Mutations in a nanobody designed against trehalose-6-phosphate synthase

The target was trehalose-6-phosphate synthase from Pseudomonadota.

Target sequence: MPERFLAYEALLEKYPQHHGKIRYTQIAPTSRGDVQAYQDIRHQLENEAGRINGKYGQLGWTPLYYLNQHFDRKLLMKIFRYSDVGLVTPLRDGMNLVAKEYVAAQDPANPGVLVLSQFAGAANELTSALIVNPYDRDEVAAALDRALTMSLAERISRHAEMLDVIVKNDINHWQECFISDLKQIVPRSAESQQRDKVATFPKLA

Starting nanobody, numbered sequentially rather than by an antibody scheme: QLQLVESGGGLVQAGGSMRLSCAASRNIDFYLMGWHRQAPGKQRELVAKIFGTRTYYADSVKGRFTISRDNTKNTVYLQMNSLKVEDTAVYYCAAKELLGSSAYWGQGTQVTVSS

Here is the predicted structure of the unmutated complex.
């Protein structure tokens, strides 16, 4: 969990050209606040966010937003669309739907860049993402810098390849939804809840 | 609740052309959009679908039909050329949220191809 914050700190330390120009946004919902281990992790992340903001912050610029709120899928997809980088770096297999949703949300004429853990199962499908070892904070920081400085042409090419894979693989789900007119398709609720662990880098206007 | 309204159907002679429209009640950026058809006494079948610029066509219509979209109007089109009598069916607009489970049908529009 804190590896993403530490990788972001490494980005701020090693690539100071981004100071005042980017914002790391971590969204985590409040509805799961009854488990002690969750509370401990939340306090750790709040402390690390405060420390990073205190170390690198400037008047008029807060480098890291930790948002302990619930956002519905429609709003999250819009947040993803306006984010220059999607950082999806689980330490184990997971967050595969979130990675695909970030890609699907992008404007194909001006897409953001996915930075994806080698441990995510989606890494085998989304090979045009910037694939990283999430335990190597310097590698993640370098990938973030690359994502933030990548040319439009390369971003479009990478995004188009990933979107093609996503659409092709969703074809069976399409048929299932329309064959079963009267029955609701069971949601992918476990993967959907992982949306709360994605970090995004919204475009600053 | 996405609502879909088809228009443009009617009677056409074999070899002719027709364009169907499907107006969506809200933004369709995150939807797989498509057309199905159902001939009398037959099962509903996929005709074409589109997401962004990516398209797919049933073999029976490849080269004759073209699906397209105008996101500023939230509208999907089916251009049908070189129509055959076997294309006679009720044509339905369909939408599925990409990576989601929500799916929607329009009410359908009749296309009749006379020989």
């Amino acid at each position: 969990m804190p590896e993403r914050f530490l990788a972001y700190e490494a980005l701020l330390e090693k690539y100071p050209q981004h100071h005042g120009k980017i914002r790391y946004t971590q969204i985590a919902p409040t509805s799961r606040g009854d488990v002690q281990a969750y509370q401990d992790i939340r306090h750790q992340l709040e402390n690390e966010a405060g420390r990073i903001n205190g170390k690198y912050g400037q008047l008029g610029w807060t480098p890291l937003y930790y948002l302990n709120q619930h956002f519905d899928r429609k709003l999250l997809m819009k947040i993803f669309r306006y984010s220059d980088v999607g950082l999806v770096t689980p330490l184990r297999d997971g967050m595969n739907l979130v990675a695909k949703e970030y890609v699907a949300a992008q404007d194909p004429a001006n897409p953001g860049v996915l930075v994806l853990s080698q441990f995510a199962g989606a890494a085998n499908e989304l090979t045009s993402a910037l694939i990283v070892n999430p335990y190597d904070r310097d590698e993640v920081a370098a990938a973030l810098d690359r994502a933030l400085t990548m040319s439009l042409a390369e971003r479009i090419s990478r995004h188009a390849e990933m979107l093609d894979v996503i659409v092709k693989n969703d074809i069976n789900h399409w048929q299932e939804c329309f064959i079963s007119d009267l029955k609701q398709i069971v949601p992918r609720s476990a993967e959907s809840q992982q949306r709360d662990k994605v970090a995004t880098f919204p475009k600053l206007a | 609740q996405l609502q879909l309204v088809e228009s443009g159907g009617g009677l056409v002679q074999a070899g002719g052309s027709m364009r169907l429209s499907c107006a969506a009640s809200r933004n369709i950026d995150f939807y797989l959009m498509g057309w199905h058809r159902q001939a009398p006494g037959k099962q509903r079948e996929l005709v074409a679908k589109i997401f962004g610029t990516r398209t797919y066509y049933a073999d029976s219509v490849k080269g004759r039909f073209t699906i397209s979209r105008d996101n500023t109007k939230n509208t999907v089109y089916l251009q049908m050329n070189s129509l055959k009598v076997e294309d006679t069916a009720v044509y339905y607009c369909a939408a599925k949220e990409l990576l989601g489970s929500s799916a929607y049908w329009g009410q359908g529009t009749q296309v009749t191809v006379s020989s």

All structures and outcomes reflect a computed prediction of the interface, and none was measured in the laboratory.

Round 1 introduced L99F in the binder's CDR3, and the modelled interaction got weaker. L99 had rested against target L97, K100, E101 and I166, whereas the mutant could not be placed reliably on the target. The larger, rigid ring may have fitted this site less well than leucine. The starting design was kept.

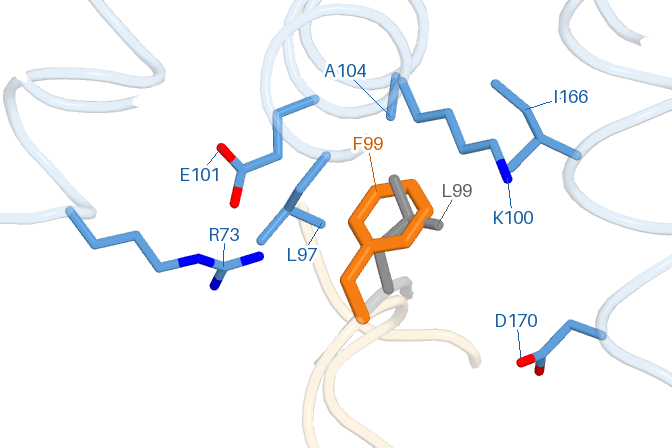
Binder mutation L99F is shown near target L97, K100, E101 and I166, with the old side chain in gray, the new one in orange and target residues in blue. Only one of the repeated predictions is pictured each time, with dashes for its possible hydrogen bonds; the text goes by what most predictions agree on, which may be fewer bonds.

Round 2 combined L32G in CDR1 with Y104F in CDR3 and left the modelled interaction about the same. Glycine gave up most of the contact between L32 and target W174, while neither aromatic residue at binder position 104 engaged the target consistently. Binder G100 lost its backbone hydrogen bond to target H173, but binder D29 and A103 gained contacts with target R81 and C177, respectively, which may have compensated. Neither mutation was retained.

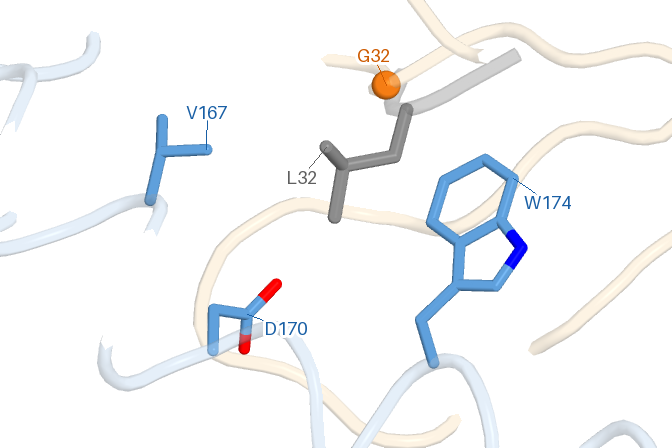
Binder mutation L32G is shown with target V167, D170 and W174.

In round 3, F51Y in CDR2 and K96E in CDR3 were together disfavored by the calculation. F51 had touched target L163, and K96 had formed a salt bridge with target D170 while lying against H173 and W174. The mutant had no dependable binding geometry. Repulsion between the new glutamate and target D170 was a plausible cause, although the added hydroxyl at position 51 could also have contributed.

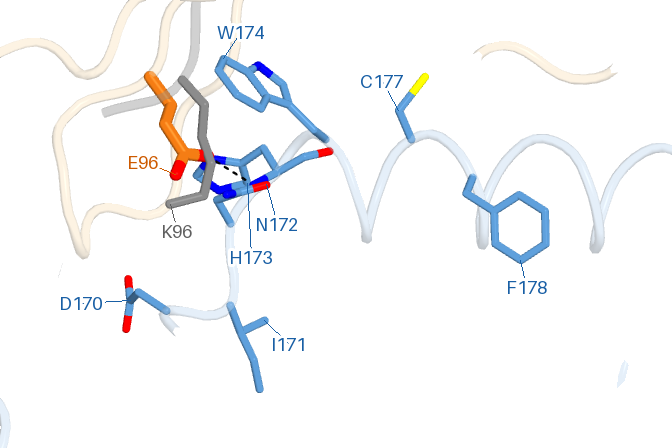
Binder mutation K96E is shown with target D170, H173 and W174.

Round 4 paired R54E in CDR2 with L99I, and the modelled interaction weakened. R54 had only grazed target D164, while L99 had sat among target L97, K100, E101 and I166. The new complex was too uncertain to assign contacts. An acid near target D164 or the altered branching at position 99 could each have been responsible.

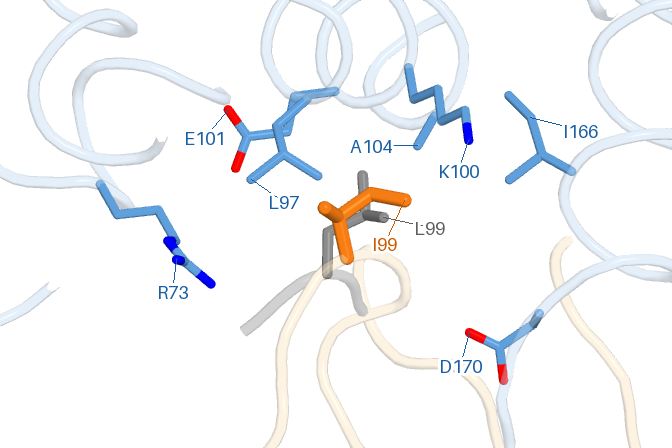
Binder mutation L99I is shown with target L97, K100, E101 and I166.

Round 5 tested K96S alone, which made the modelled interaction much weaker. No reliable arrangement of the two proteins emerged. Serine is short and neutral, so it probably could replace neither lysine's salt bridge to target D170 nor its extended contact with target H173 and W174.

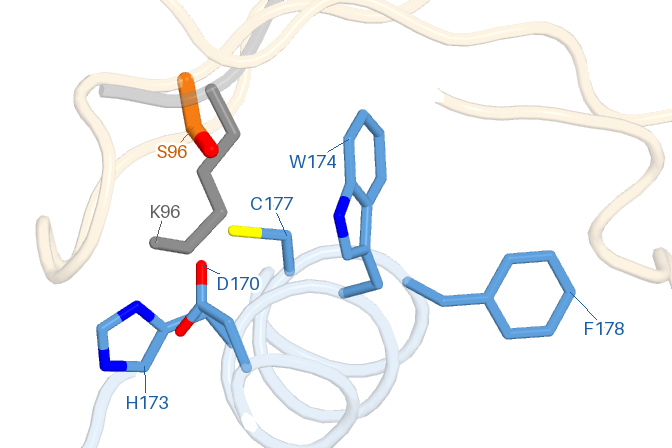
Binder mutation K96S is shown with target D170, H173 and W174.

In round 6, K96S came with F30L in CDR1, and the calculation disfavored the pair. F30 had lain against target M77 and A105, but the mutant's placement was too uncertain to tell whether leucine did the same. Losing the charge at position 96 could have accounted for the result, leaving the effect of F30L unresolved.

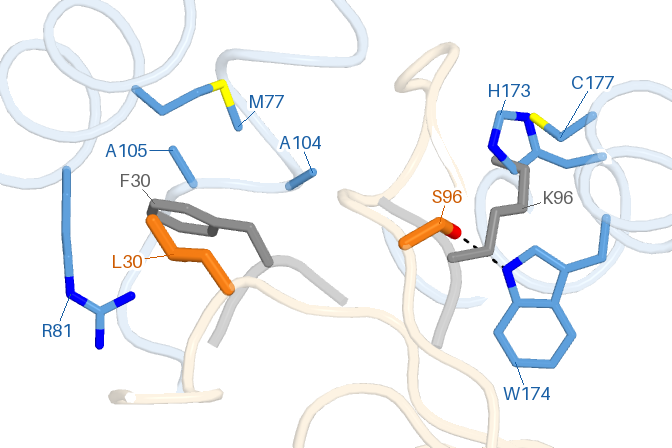
Binder mutations K96S and F30L are shown with target M77, A105, H173 and W174.

With G34E in CDR1, round 7 produced a far weaker modelled interaction. G34 had made marginal contact with target W174, and the glutamate variant had no well-defined position on the target. Binder L32, H36, A94 and K96 already surrounded that tryptophan, so a long, charged side chain probably crowded a largely nonpolar pocket.

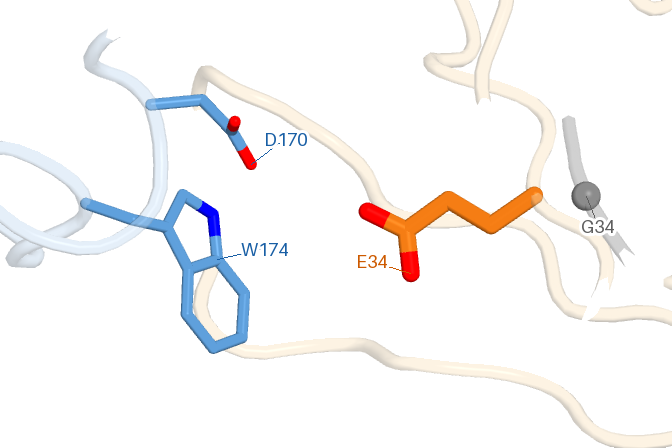
Binder mutation G34E is shown with target D170 and W174.

Round 8 introduced S101N in CDR3, and the modelled interaction was essentially unchanged. Serine had brushed target H173 and C177, and asparagine formed a hydrogen bond to H173. Such a bond may add little when it merely replaces bonds to water. The mutation was not carried forward.

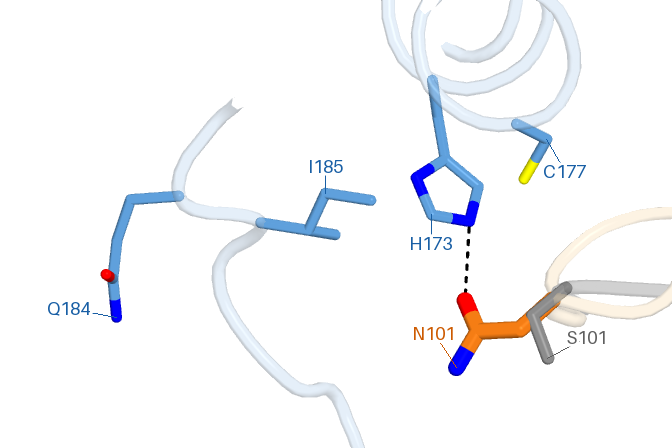
Binder mutation S101N is shown with target H173 and C177.

In round 9, K96Y was disfavored by the calculation. The lysine contacts with target D170, H173 and W174 gave way to an uncertain complex. Because a bulky aromatic residue was no substitute either, the positive charge appeared to matter beyond side-chain size.

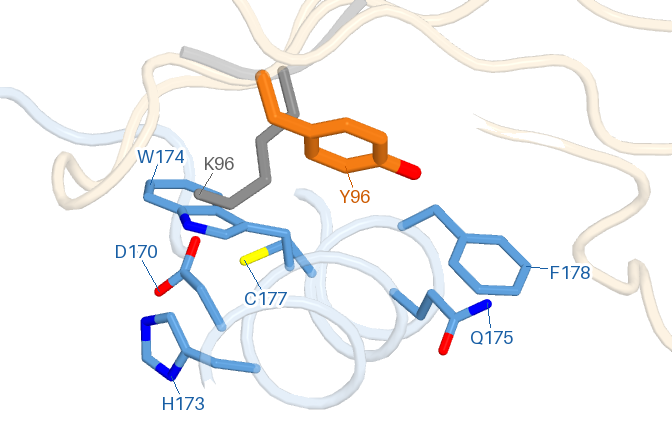
Binder mutation K96Y is shown with target D170, H173, W174 and F178.

Round 10 made the CDR2 mutation F51M, and the modelled interaction got weaker. Phenylalanine had leaned on target L163, whereas the methionine variant could not be positioned with confidence. Methionine is also hydrophobic, which suggested that the flat, rigid shape of the ring mattered. The starting design remained the best design so far.

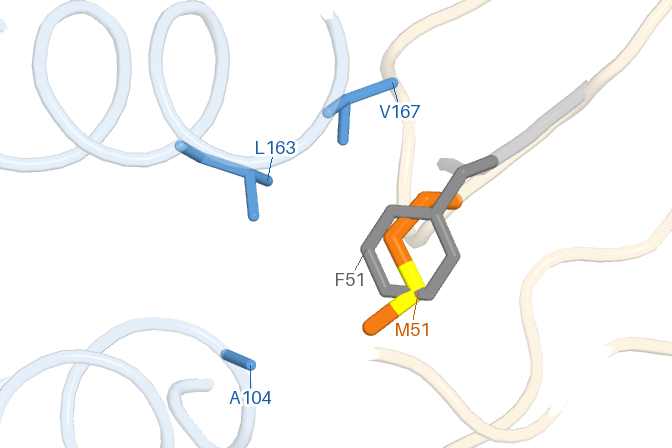
Binder mutation F51M is shown with target A104, L163 and V167.

Round 11 made the CDR2 mutation R54V, and the modelled interaction got stronger. Where arginine had scarcely reached target D164, valine settled against L163 and V167 on the same target helix. A compact nonpolar side chain probably suited this hydrophobic face better than a long, charged one. Binder L32 also gained contact with target I171, and binder L99 made a backbone hydrogen bond to target D170. In exchange, binder H36 lost contact with target W174, and binder K96 and G100 lost their interactions with target H173. The R54V variant became the best design so far.

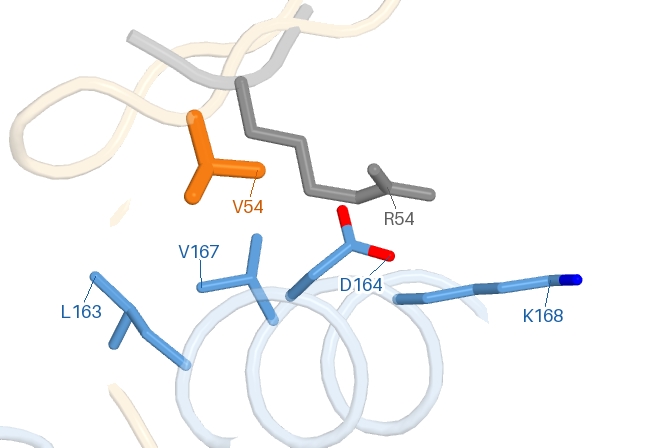
Binder mutation R54V is shown with target L163, D164, V167 and K168.

Round 12 applied L99F to the R54V design, and the calculation disfavored it. The ring kept leucine's contacts with target L97, K100, E101 and I166 and added A104, but the backbone hydrogen bond to target D170 disappeared. Binder E97 also lost its packing against target R73, although binder D29 gained a salt bridge to target R81. Together with round 1, this suggested that the site accommodated leucine more comfortably than a larger ring.

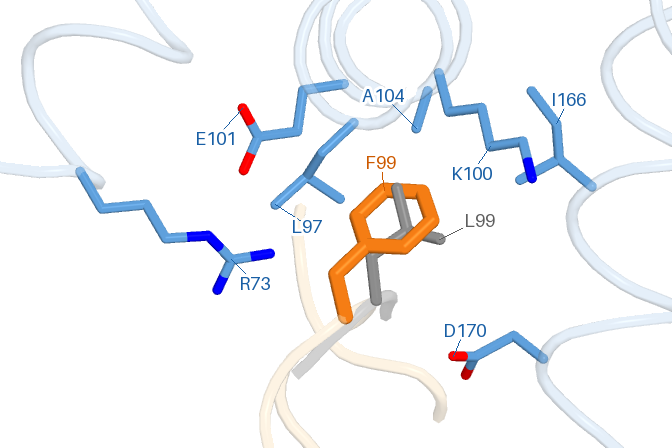
Binder mutation L99F is shown with target K100, A104, I166 and D170.

In round 13, V54D weakened the modelled interaction sharply. Aspartate still touched target L163, but it lost V167 and brought a negative charge close to target D164. Binder L99 also lost its backbone hydrogen bond to target D170. Repulsion and reduced hydrophobic contact probably outweighed a new hydrogen bond from binder K49 to the backbone of target V167.

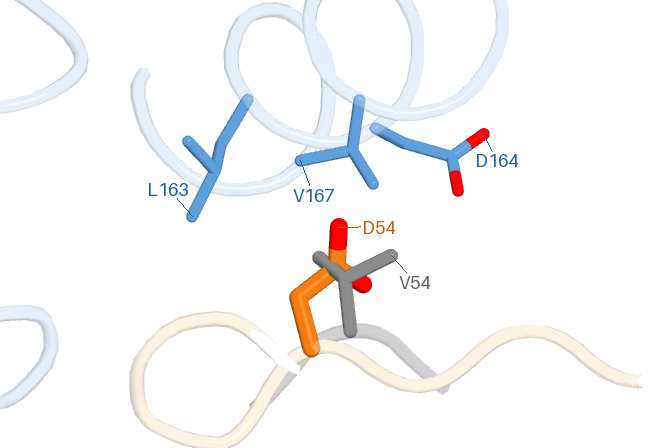
Binder mutation V54D is shown with target L163, D164 and V167.

Round 14 placed K96S in the R54V design, giving a weaker modelled interaction. Serine stayed in contact with target W174, but the salt bridge to target D170 was gone. A new salt bridge between binder D29 and target R81 apparently did not make up for it.

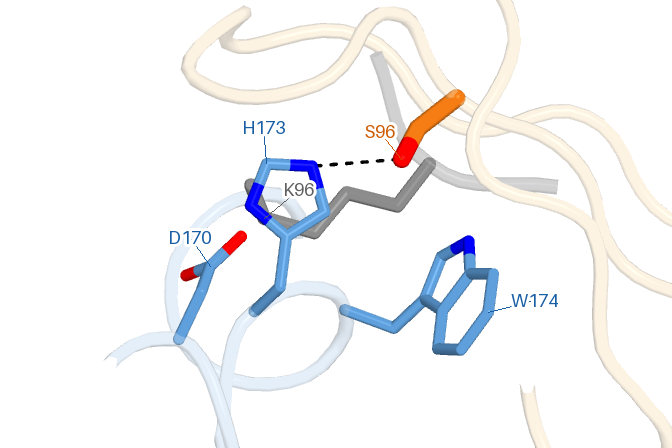
Binder mutation K96S is shown beside target D170, H173 and W174.

Round 15 combined F30M in CDR1 with A103E in CDR3, and the pair was disfavored by the calculation. Methionine preserved the contacts with target M77 and A105, and glutamate lay against target W174, which alanine had hardly reached. These contacts did not explain the decline, and neither mutation was tested alone. The R54V variant remained the best design so far.

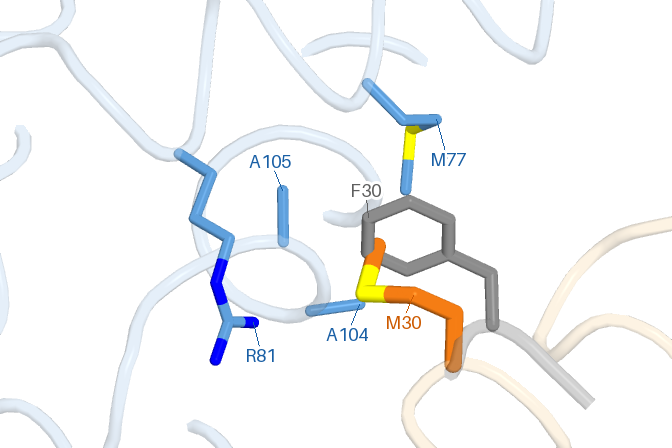
Binder mutation F30M is shown with target M77, R81, A104 and A105.

Round 16 combined G52L and Y56V, both in CDR2, and the modelled interaction became much stronger. G52 had lacked a consistent partner, whereas leucine reached target P108 and L163. At position 56, tyrosine's contact with target I171 was replaced by valine's contacts with target V167 and K168. The binder also shifted on the target, so that its F30, L32 and H36 gained contacts with target R81, D170 and W174, respectively. Binder L32 and K49 moved off target I171, and binder L99 left target I166. Broader nonpolar coverage of the helix bearing target L163 and V167 was a likely explanation, but the two mutations and the shift could not be credited separately. Both mutations joined R54V in the best design so far.

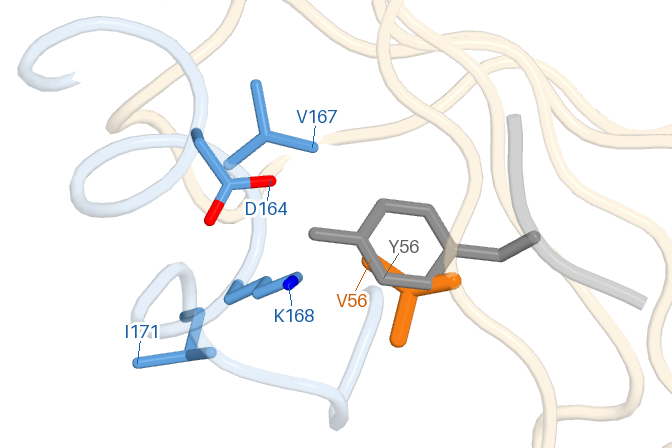
Binder mutation Y56V is shown with target D164, V167, K168 and I171.

Round 17 introduced K96S into this triple mutant, and the modelled interaction got weaker. Serine formed a hydrogen bond to target W174 in place of lysine's packing there and its salt bridge with target D170. Binder L32 also lost contact with D170, and binder L46 and K49 lost their interactions with target N172. The charge pair therefore seemed to remain important after the shift, and K96 was retained.

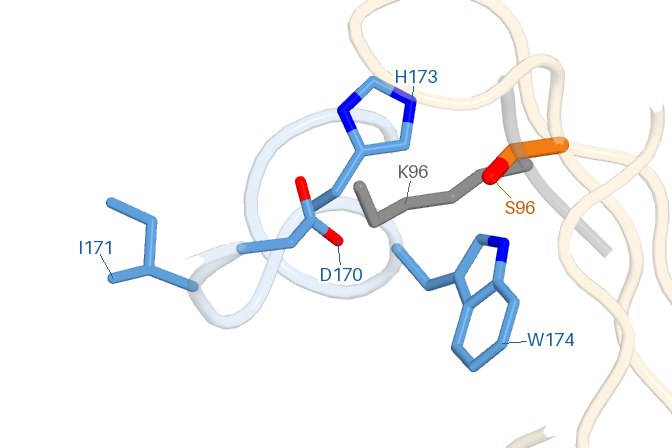
Binder mutation K96S is shown near target D170, I171, H173 and W174.

The best design overall carried G52L, R54V and Y56V. The calculation strongly favored it over the starting design, although its interface was predicted with only moderate confidence.

Final sequence: QLQLVESGGGLVQAGGSMRLSCAASRNIDFYLMGWHRQAPGKQRELVAKIFLTVTVYADSVKGRFTISRDNTKNTVYLQMNSLKVEDTAVYYCAAKELLGSSAYWGQGTQVTVSS

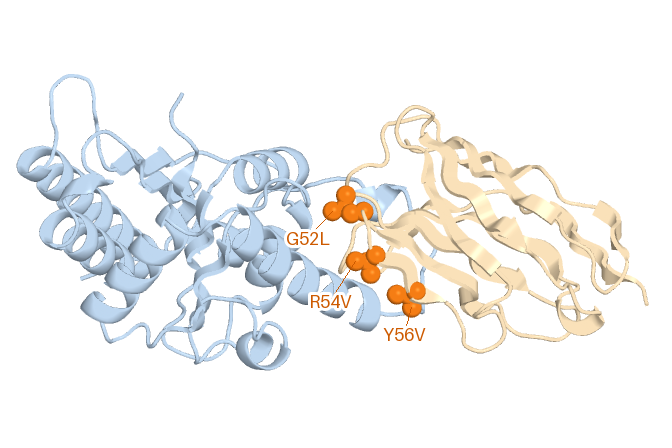
The whole final complex is shown with the target in pale blue, the binder in pale orange and the side chains changed by G52L, R54V and Y56V as orange spheres.

Taken together, the predictions favored a hydrophobic CDR2 spread over target P108, L163 and V167. In the binder, this meant phenylalanine at 51, valine at 54, and leucine at 52 with valine at 56, the last two supported only as a pair. In CDR3, they favored a positively charged lysine at 96 to pair with target D170, and leucine at 99 against target L97 and K100. Target W174 was enclosed by binder L32, H36, K49, A94, K96, A103 and W105, with glycine preferred to glutamate at nearby position 34. Binder F30 against target R81 and A105 and the salt bridge from binder E97 to target R73 also formed part of the interface, though neither was tested in isolation. The changes to avoid, according to the predictions, were removing the charge at 96, placing an acid at 34 or 54, enlarging L99 to phenylalanine and exchanging the ring at 51 for methionine.